# Mutations in a minibinder against a DUF695 domain-containing protein

Target sequence: MKFTYTLNNIGWADVYLQIGESEIYIFPSYLSEPLVDLVRSVELLLPECTPQDEIKSIVYFDWNSEPAIHNWKIEMKSKEKIQINITVYDEGIKTIPGKLEFSEECNLNEFISEVVQFMEALLRDHGILGYRKQWYAQDFPMSSYLQLKYYILNQSSFPLQIRNPNNEWIEKLETSLKDEINILKKLIM

Starting minibinder sequence: MKPEFISMTPDQRQRLIAALRKQLARLVPRYERVVANSGNYTPEFIAFLRDRIAQIRQDIADLQ

In silico complex, binder last:
Amino acid sequence: MKFTYTLNNIGWADVYLQIGESEIYIFPSYLSEPLVDLVRSVELLLPECTPQDEIKSIVYFDWNSEPAIHNWKIEMKSKEKIQINITVYDEGIKTIPGKLEFSEECNLNEFISEVVQFMEALLRDHGILGYRKQWYAQDFPMSSYLQLKYYILNQSSFPLQIRNPNNEWIEKLETSLKDEINILKKLIM
Amino acid sequence: MKPEFISMTPDQRQRLIAALRKQLARLVPRYERVVANSGNYTPEFIAFLRDRIAQIRQDIADLQ
Repeated sequence: MKFTYTLNNIGWADVYLQIGESEIYIFPSYLSEPLVDLVRSVELLLPECTPQDEIKSIVYFDWNSEPAIHNWKIEMKSKEKIQINITVYDEGIKTIPGKLEFSEECNLNEFISEVVQFMEALLRDHGILGYRKQWYAQDFPMSSYLQLKYYILNQSSFPLQIRNPNNEWIEKLETSLKDEINILKKLIM
Repeated sequence: MKPEFISMTPDQRQRLIAALRKQLARLVPRYERVVANSGNYTPEFIAFLRDRIAQIRQDIADLQ
């Protein structure tokens, strides 16, 4: 499997996905949030990232590839396997039937590892502020990076402390900034 | 030339060229409609489309 995601002209990205014999090139623009939508959707598939009552077995999101739309469907097939379908709407008009241009099954953790790797490449290439300036619209999804990286390293949830759990008015949710910084240090080293 | 192009096989180059040409076929008509109605768009958005088209054409040239 190979999954790469690089920034190009301001507000444009170049994306490549290969699984088995299938490949697809996608050139999304800032008119959607392709990275944010991808990583947020992946988190919804994971019990380690998502509250039990919010976990999904199927997620959908759209990438705007101006003027085309690439619709992603990611479905849990088992604890360890996902199905990925990408349907293309050439003029972004969903009342016209789209074309299924990518359909492959893969290992869930292998897919997430590829996503984490290209997220690290983006941070190395641009930095946090550089990404925001190059991508025009939104910040780098840093919290999703930390959560998904921790999941790949530890096969578990990022440790969350809840203070005052019996009173939602004063309940406080905390993670360790020190532990978050330690993940980022490994990226630089 | 983008460093990643250097290591591509001829078959990989041709598949990327095909993908880039498909993107141009969508983007150029979109750009022409935007220019024809330029009073409805910012100069920055017009440049956004124009600069992307120019880069795609350059990438195709570099891959050939």

All structures and effects on binding described here were computed rather than measured.

## Arg26Trp and Arg52Phe

The binder bearing Arg26Trp and Arg52Phe was predicted to engage the target far less tightly than the starting design, which remained the running best. Arg26, in the binder's second helix, had rested against target Pro67 and Ala68 and formed a salt bridge with Asp90. Arg52, in the third helix, had contacted target Trp12 and paired with Asp14. Neither aromatic replacement could supply a positive charge, but the variant could not be placed reliably on the target, and the two effects were inseparable.

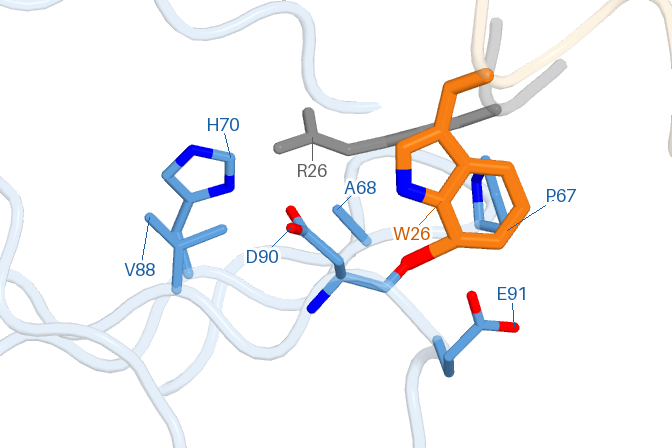
Arg26Trp near target Pro67, Ala68 and Asp90, with the old side chain in gray, the new one in orange and target residues in blue. Here and below, any dashes link polar atoms that lie close in one sampled model; some don't hold up in repeat predictions, and the text doesn't count them.

## Leu27Ile and Arg52Gln

With Leu27Ile and Arg52Gln, predicted affinity improved over the running best, and both were carried forward. In the second helix, Ile27 kept the leucine's contact with target Trp12 but not with Glu66. Gln52 also stayed against Trp12, exchanging the salt bridge to target Asp14 for a hydrogen bond to Asn9. That bridge was evidently dispensable here, although neither mutation could be credited alone.

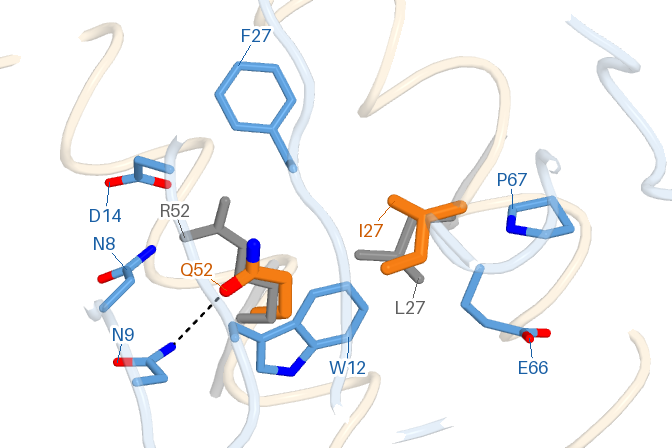
Leu27Ile and Arg52Gln near target Asn9, Trp12, Asp14 and Glu66.

## Arg26Lys

Arg26Lys rendered the binder less potent in predicted binding and was discarded. Lysine preserved the salt bridge to target Asp90 and the contact with Pro67, but lost Ala68. Elsewhere, binder Asp59 came close to the like-charged target Asp14. Charge alone seemed insufficient at position 26, where arginine's longer reach and flat guanidinium group may have fitted the target loop better.

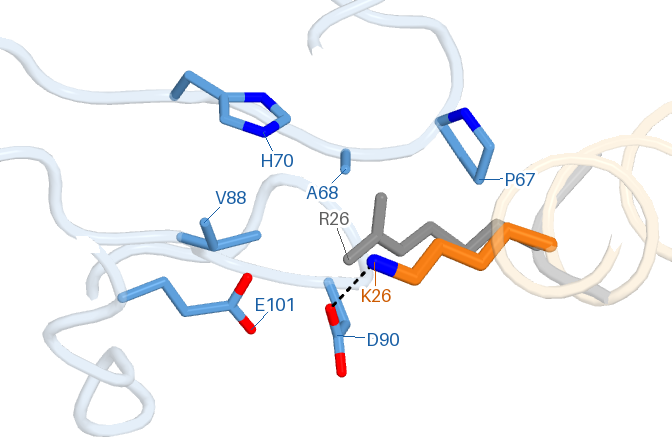
Arg26Lys beside target Pro67, Ala68 and Asp90.

## Leu16Val

For predicted binding, Leu16Val was strongly detrimental and was not kept. Leu16, in the second helix, had lain against Tyr25 on a target strand, and the variant had no dependable bound arrangement. Valine is shorter and less favorable in helices, so it may have failed to cover the aromatic ring or to support the binder's fold.

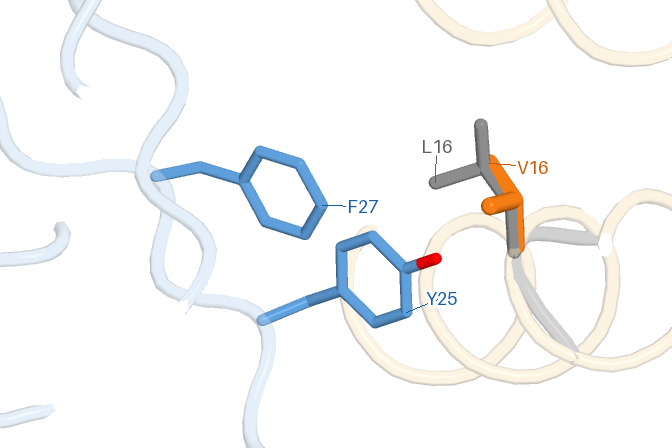
Leu16Val near target Tyr25 and Phe27, with the variant laid onto the earlier design's pose.

## Phe48Asn

Once Phe48Asn was in the sequence, predicted affinity was higher, and the variant became the running best. In the third helix, phenylalanine had touched target Gly11, Trp12, Ser29 and Tyr30, with its backbone hydrogen-bonded to Trp12. Asparagine instead hydrogen-bonded to Trp12 and to the backbone of target Ile10. These bonds apparently outweighed the lost ring contacts, even though binder Gln23 lost its bond to the target Glu66 backbone and binder Asp59 approached target Asp14.

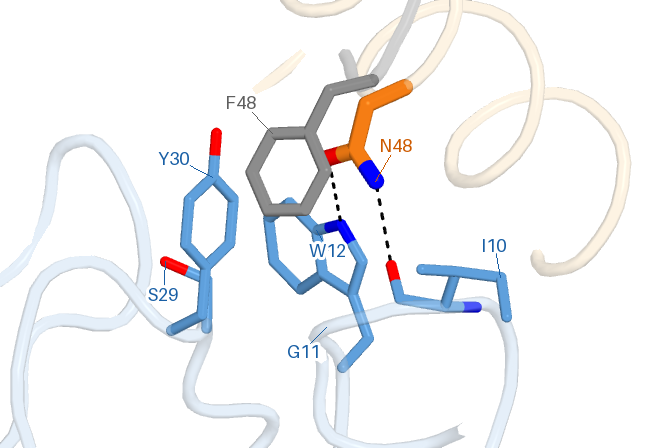
Phe48Asn among target Ile10, Gly11, Trp12, Ser29 and Tyr30.

## Lys2His

Put simply, Lys2His made the modelled binder stick less tightly, so lysine stayed. From the binder's N-terminal loop, Lys2 had formed a salt bridge with target Asp14, whereas the shorter, mostly neutral histidine only grazed Asp14 and Asn8. Binder Leu49 also lost contact with target Trp12, and binder Asp51 and Gln52 lost hydrogen bonds to target Asn9. The lysine may therefore have helped seat the third helix.

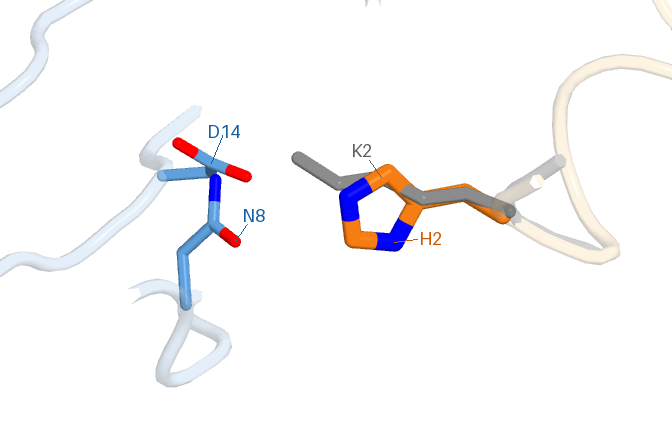
Lys2His near target Asn8 and Asp14.

## Arg26His

The binder bearing Arg26His was expected to engage the target far less tightly than the running best and was set aside. Histidine touched target Pro67 and Asp90 but lost both the salt bridge and the Ala68 contact. Binder Gln23 also lost its hydrogen bond to the target Ser65 backbone. Together with the milder decline for lysine, this suggested that position 26 needed both charge and reach.

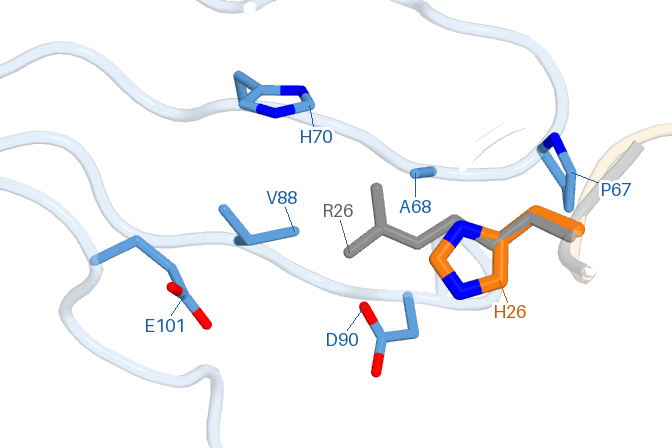
Arg26His beside target Pro67, Ala68 and Asp90.

## Leu16Ala and Ile27Ala

With Leu16Ala and Ile27Ala, predicted affinity declined steeply from the running best, and neither was retained. Binder Leu16 had covered target Tyr25, and binder Ile27 had met target Trp12. No credible complex emerged with both reduced to methyl groups. Loss of hydrophobic contact was a likely cause, though each position's share was unknown.

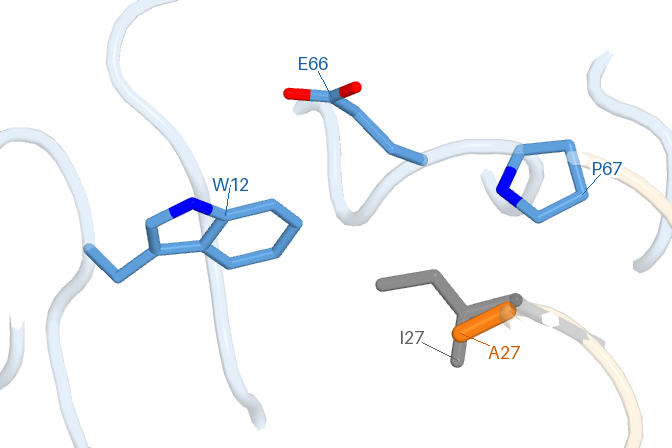
Ile27Ala near target Trp12, Glu66 and Pro67, with the variant laid onto the earlier design's pose.

## Asn48Thr

Asn48Thr rendered the binder less potent in the prediction and was dropped. Threonine bonded to target Trp12 through its own backbone, as phenylalanine had, and missed the Ile10 backbone. Binder Gln52 gained a hydrogen bond to target Asn8, while binder Arg30 lost nonpolar contact with target Glu66. Position 48 appeared to favor the geometry of asparagine's amide rather than polarity in general.

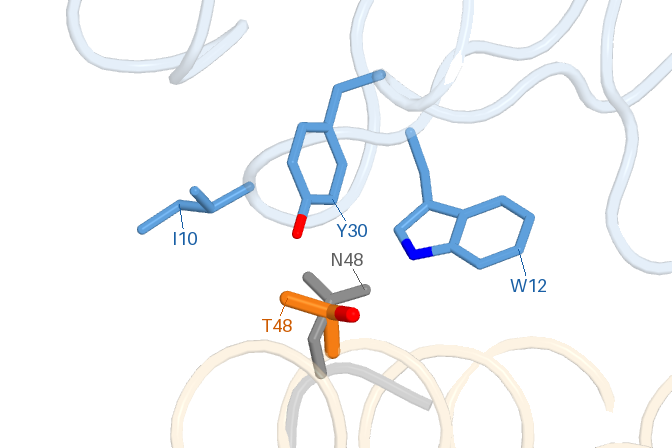
Asn48Thr near target Ile10, Trp12 and Tyr30.

## Lys22Pro

For computed binding, Lys22Pro was highly detrimental and was rejected. Lys22 had paired with target Glu101, whereas proline made no lasting contact with the target. Binder Arg26 gained contact with target Asp90 and binder Asp59 left target Asp14, but binder Leu49 lost target Trp12. Besides removing a salt bridge, proline probably distorted the second helix, since it cannot donate a backbone hydrogen bond.

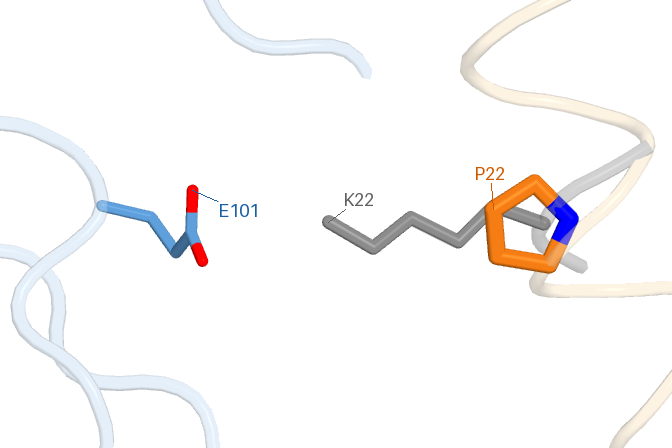
Lys22Pro opposite target Glu101.

## Lys2Ala and Arg30Lys

Once Lys2Ala and Arg30Lys were in the sequence, expected affinity was much lower, and the running best stood. Alanine gave up the salt bridge to target Asp14 and had no persistent partner. In the second helix, Lys30 reproduced arginine's contacts with target Glu66 and Pro67, including the Glu66 salt bridge. The contacts thus pointed toward position 2, consistent with Lys2His, but the pairing prevented a firm assignment.

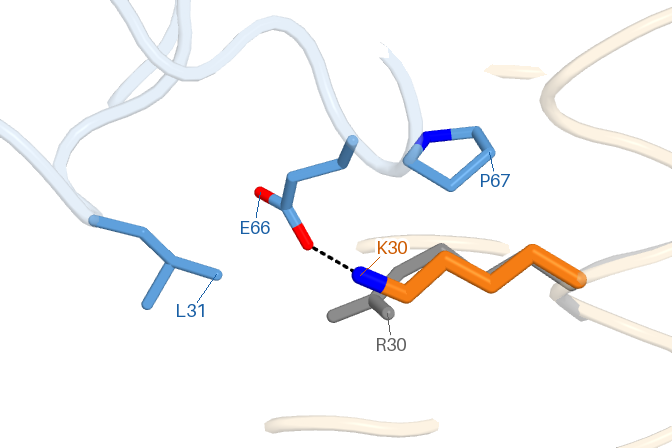
Arg30Lys beside target Leu31, Glu66 and Pro67.

## Arg15His

Put simply, Arg15His made the binder stick far less tightly in the model, and it was not adopted. Arg15, in the second helix, had lain along target Glu23 and formed a salt bridge with it. Histidine kept the contact but offered only a hydrogen bond. The acidic strand residue seemed to need a charged partner, and moving binder Asp59 away from target Asp14 did not compensate.

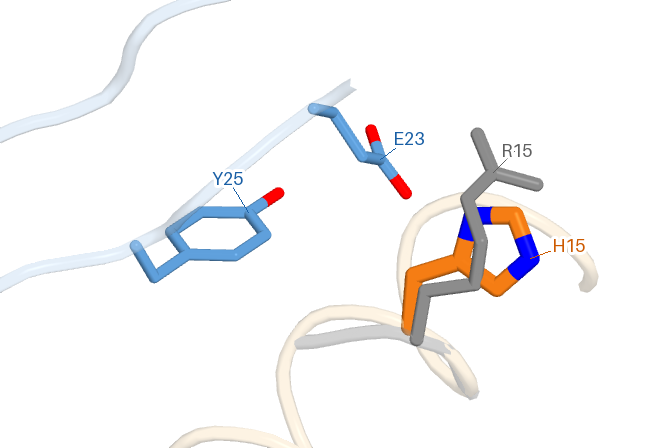
Arg15His near target Glu23 and Tyr25.

## Arg30Tyr

The binder bearing Arg30Tyr was predicted to engage the target more tightly than the running best and replaced it. Tyrosine kept the contacts with target Glu66 and Pro67 while giving up the salt bridge to Glu66. Aromatic rings often stack well against proline, which may have helped, but the contacts alone did not explain the gain.

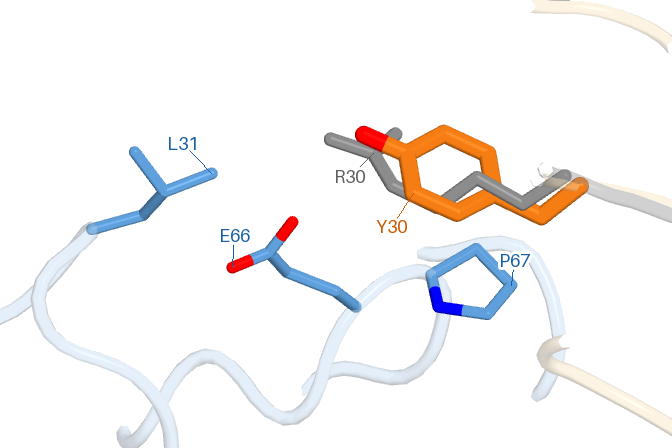
Arg30Tyr beside target Leu31, Glu66 and Pro67.

## Ala19Lys and Ile27Leu

With Ala19Lys and Ile27Leu, predicted affinity fell sharply from the running best, and both were discarded. Ala19, in the second helix, had sat against target Tyr25 and Phe27, and binder Ile27 against target Trp12. The variant's position on the target was uncertain. Leu27 had been accommodated in the starting design, so crowding of the two rings by a long, charged lysine was the likelier cause, though it was not tested alone.

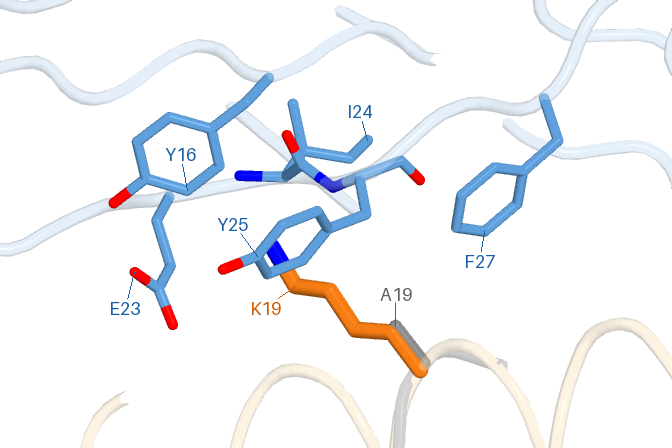
Ala19Lys near target Glu23, Tyr25 and Phe27, with the variant laid onto the earlier design's pose.

## Leu16Glu

Leu16Glu rendered the binder much less potent in computed binding and was not kept. It put a carboxylate where leucine had met target Tyr25, and no trustworthy complex resulted. Glutamate suits helices, so this result, alongside the valine and alanine variants, suggested a need for a sizeable nonpolar side chain.

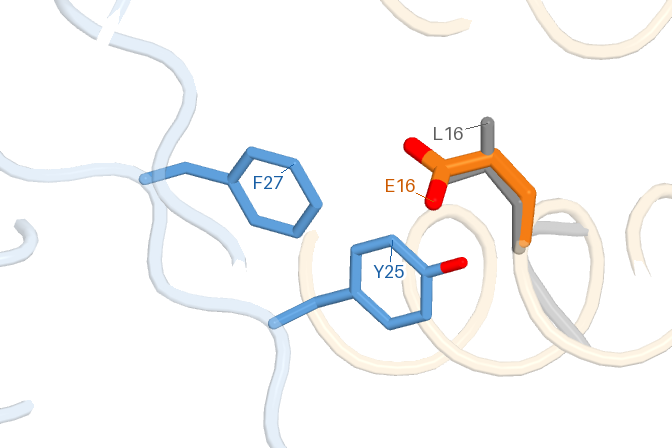
Leu16Glu near target Tyr25 and Phe27, with the variant laid onto the earlier design's pose.

## Gln52His

For predicted binding, Gln52His was essentially neutral, and glutamine was retained. Histidine preserved the hydrogen bond to target Asn9 and the contact with Trp12, and also lay against Asn9. Meanwhile, binder Asp51 lost its backbone hydrogen bond to that asparagine, and binder Gln55 lost contact with it. These changes may have offset one another.

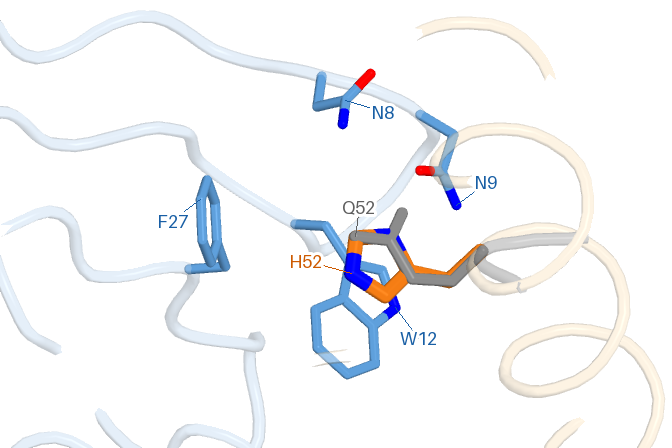
Gln52His near target Asn8, Asn9 and Trp12.

## The final design

The best design overall combined Leu27Ile, Arg30Tyr, Phe48Asn and Arg52Gln. It was predicted to bind far better than the starting design, with a confidently modelled interface.

Final sequence: MKPEFISMTPDQRQRLIAALRKQLARIVPYYERVVANSGNYTPEFIANLRDQIAQIRQDIADLQ

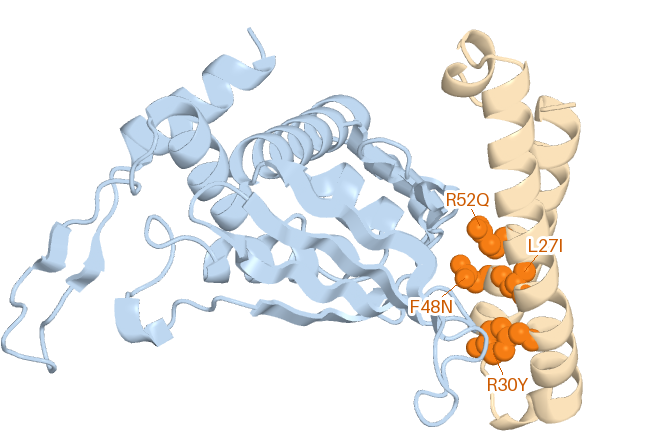
The whole final complex, with the target in pale blue, the binder in pale orange and side chains that differ from the start as orange spheres.

## What the predictions favored

The predictions favored a nonpolar face on the binder's second helix: Leu16 against target Tyr25, a small Ala19 against Tyr25 and Phe27, and Ile27 against Trp12. Around it, they favored long, positive side chains, with binder Lys2, Arg15, Lys22 and Arg26 pairing with target Asp14, Glu23, Glu101 and Asp90, respectively. Not every acid needed such a partner, since tyrosine at binder position 30 outperformed arginine beside target Glu66 and Pro67.

On the third helix, neutral hydrogen-bonding residues were preferred: Asn48 for target Ile10 and Trp12, and Gln52 or His52 for target Asn9. The predictions argued against shortening or charging position 16, replacing Lys2, Arg15 or Arg26 with histidine, substituting lysine at 26 or threonine at 48, and placing proline at 22. Bulk at position 19 was also suspect, though that evidence came only from a double mutation.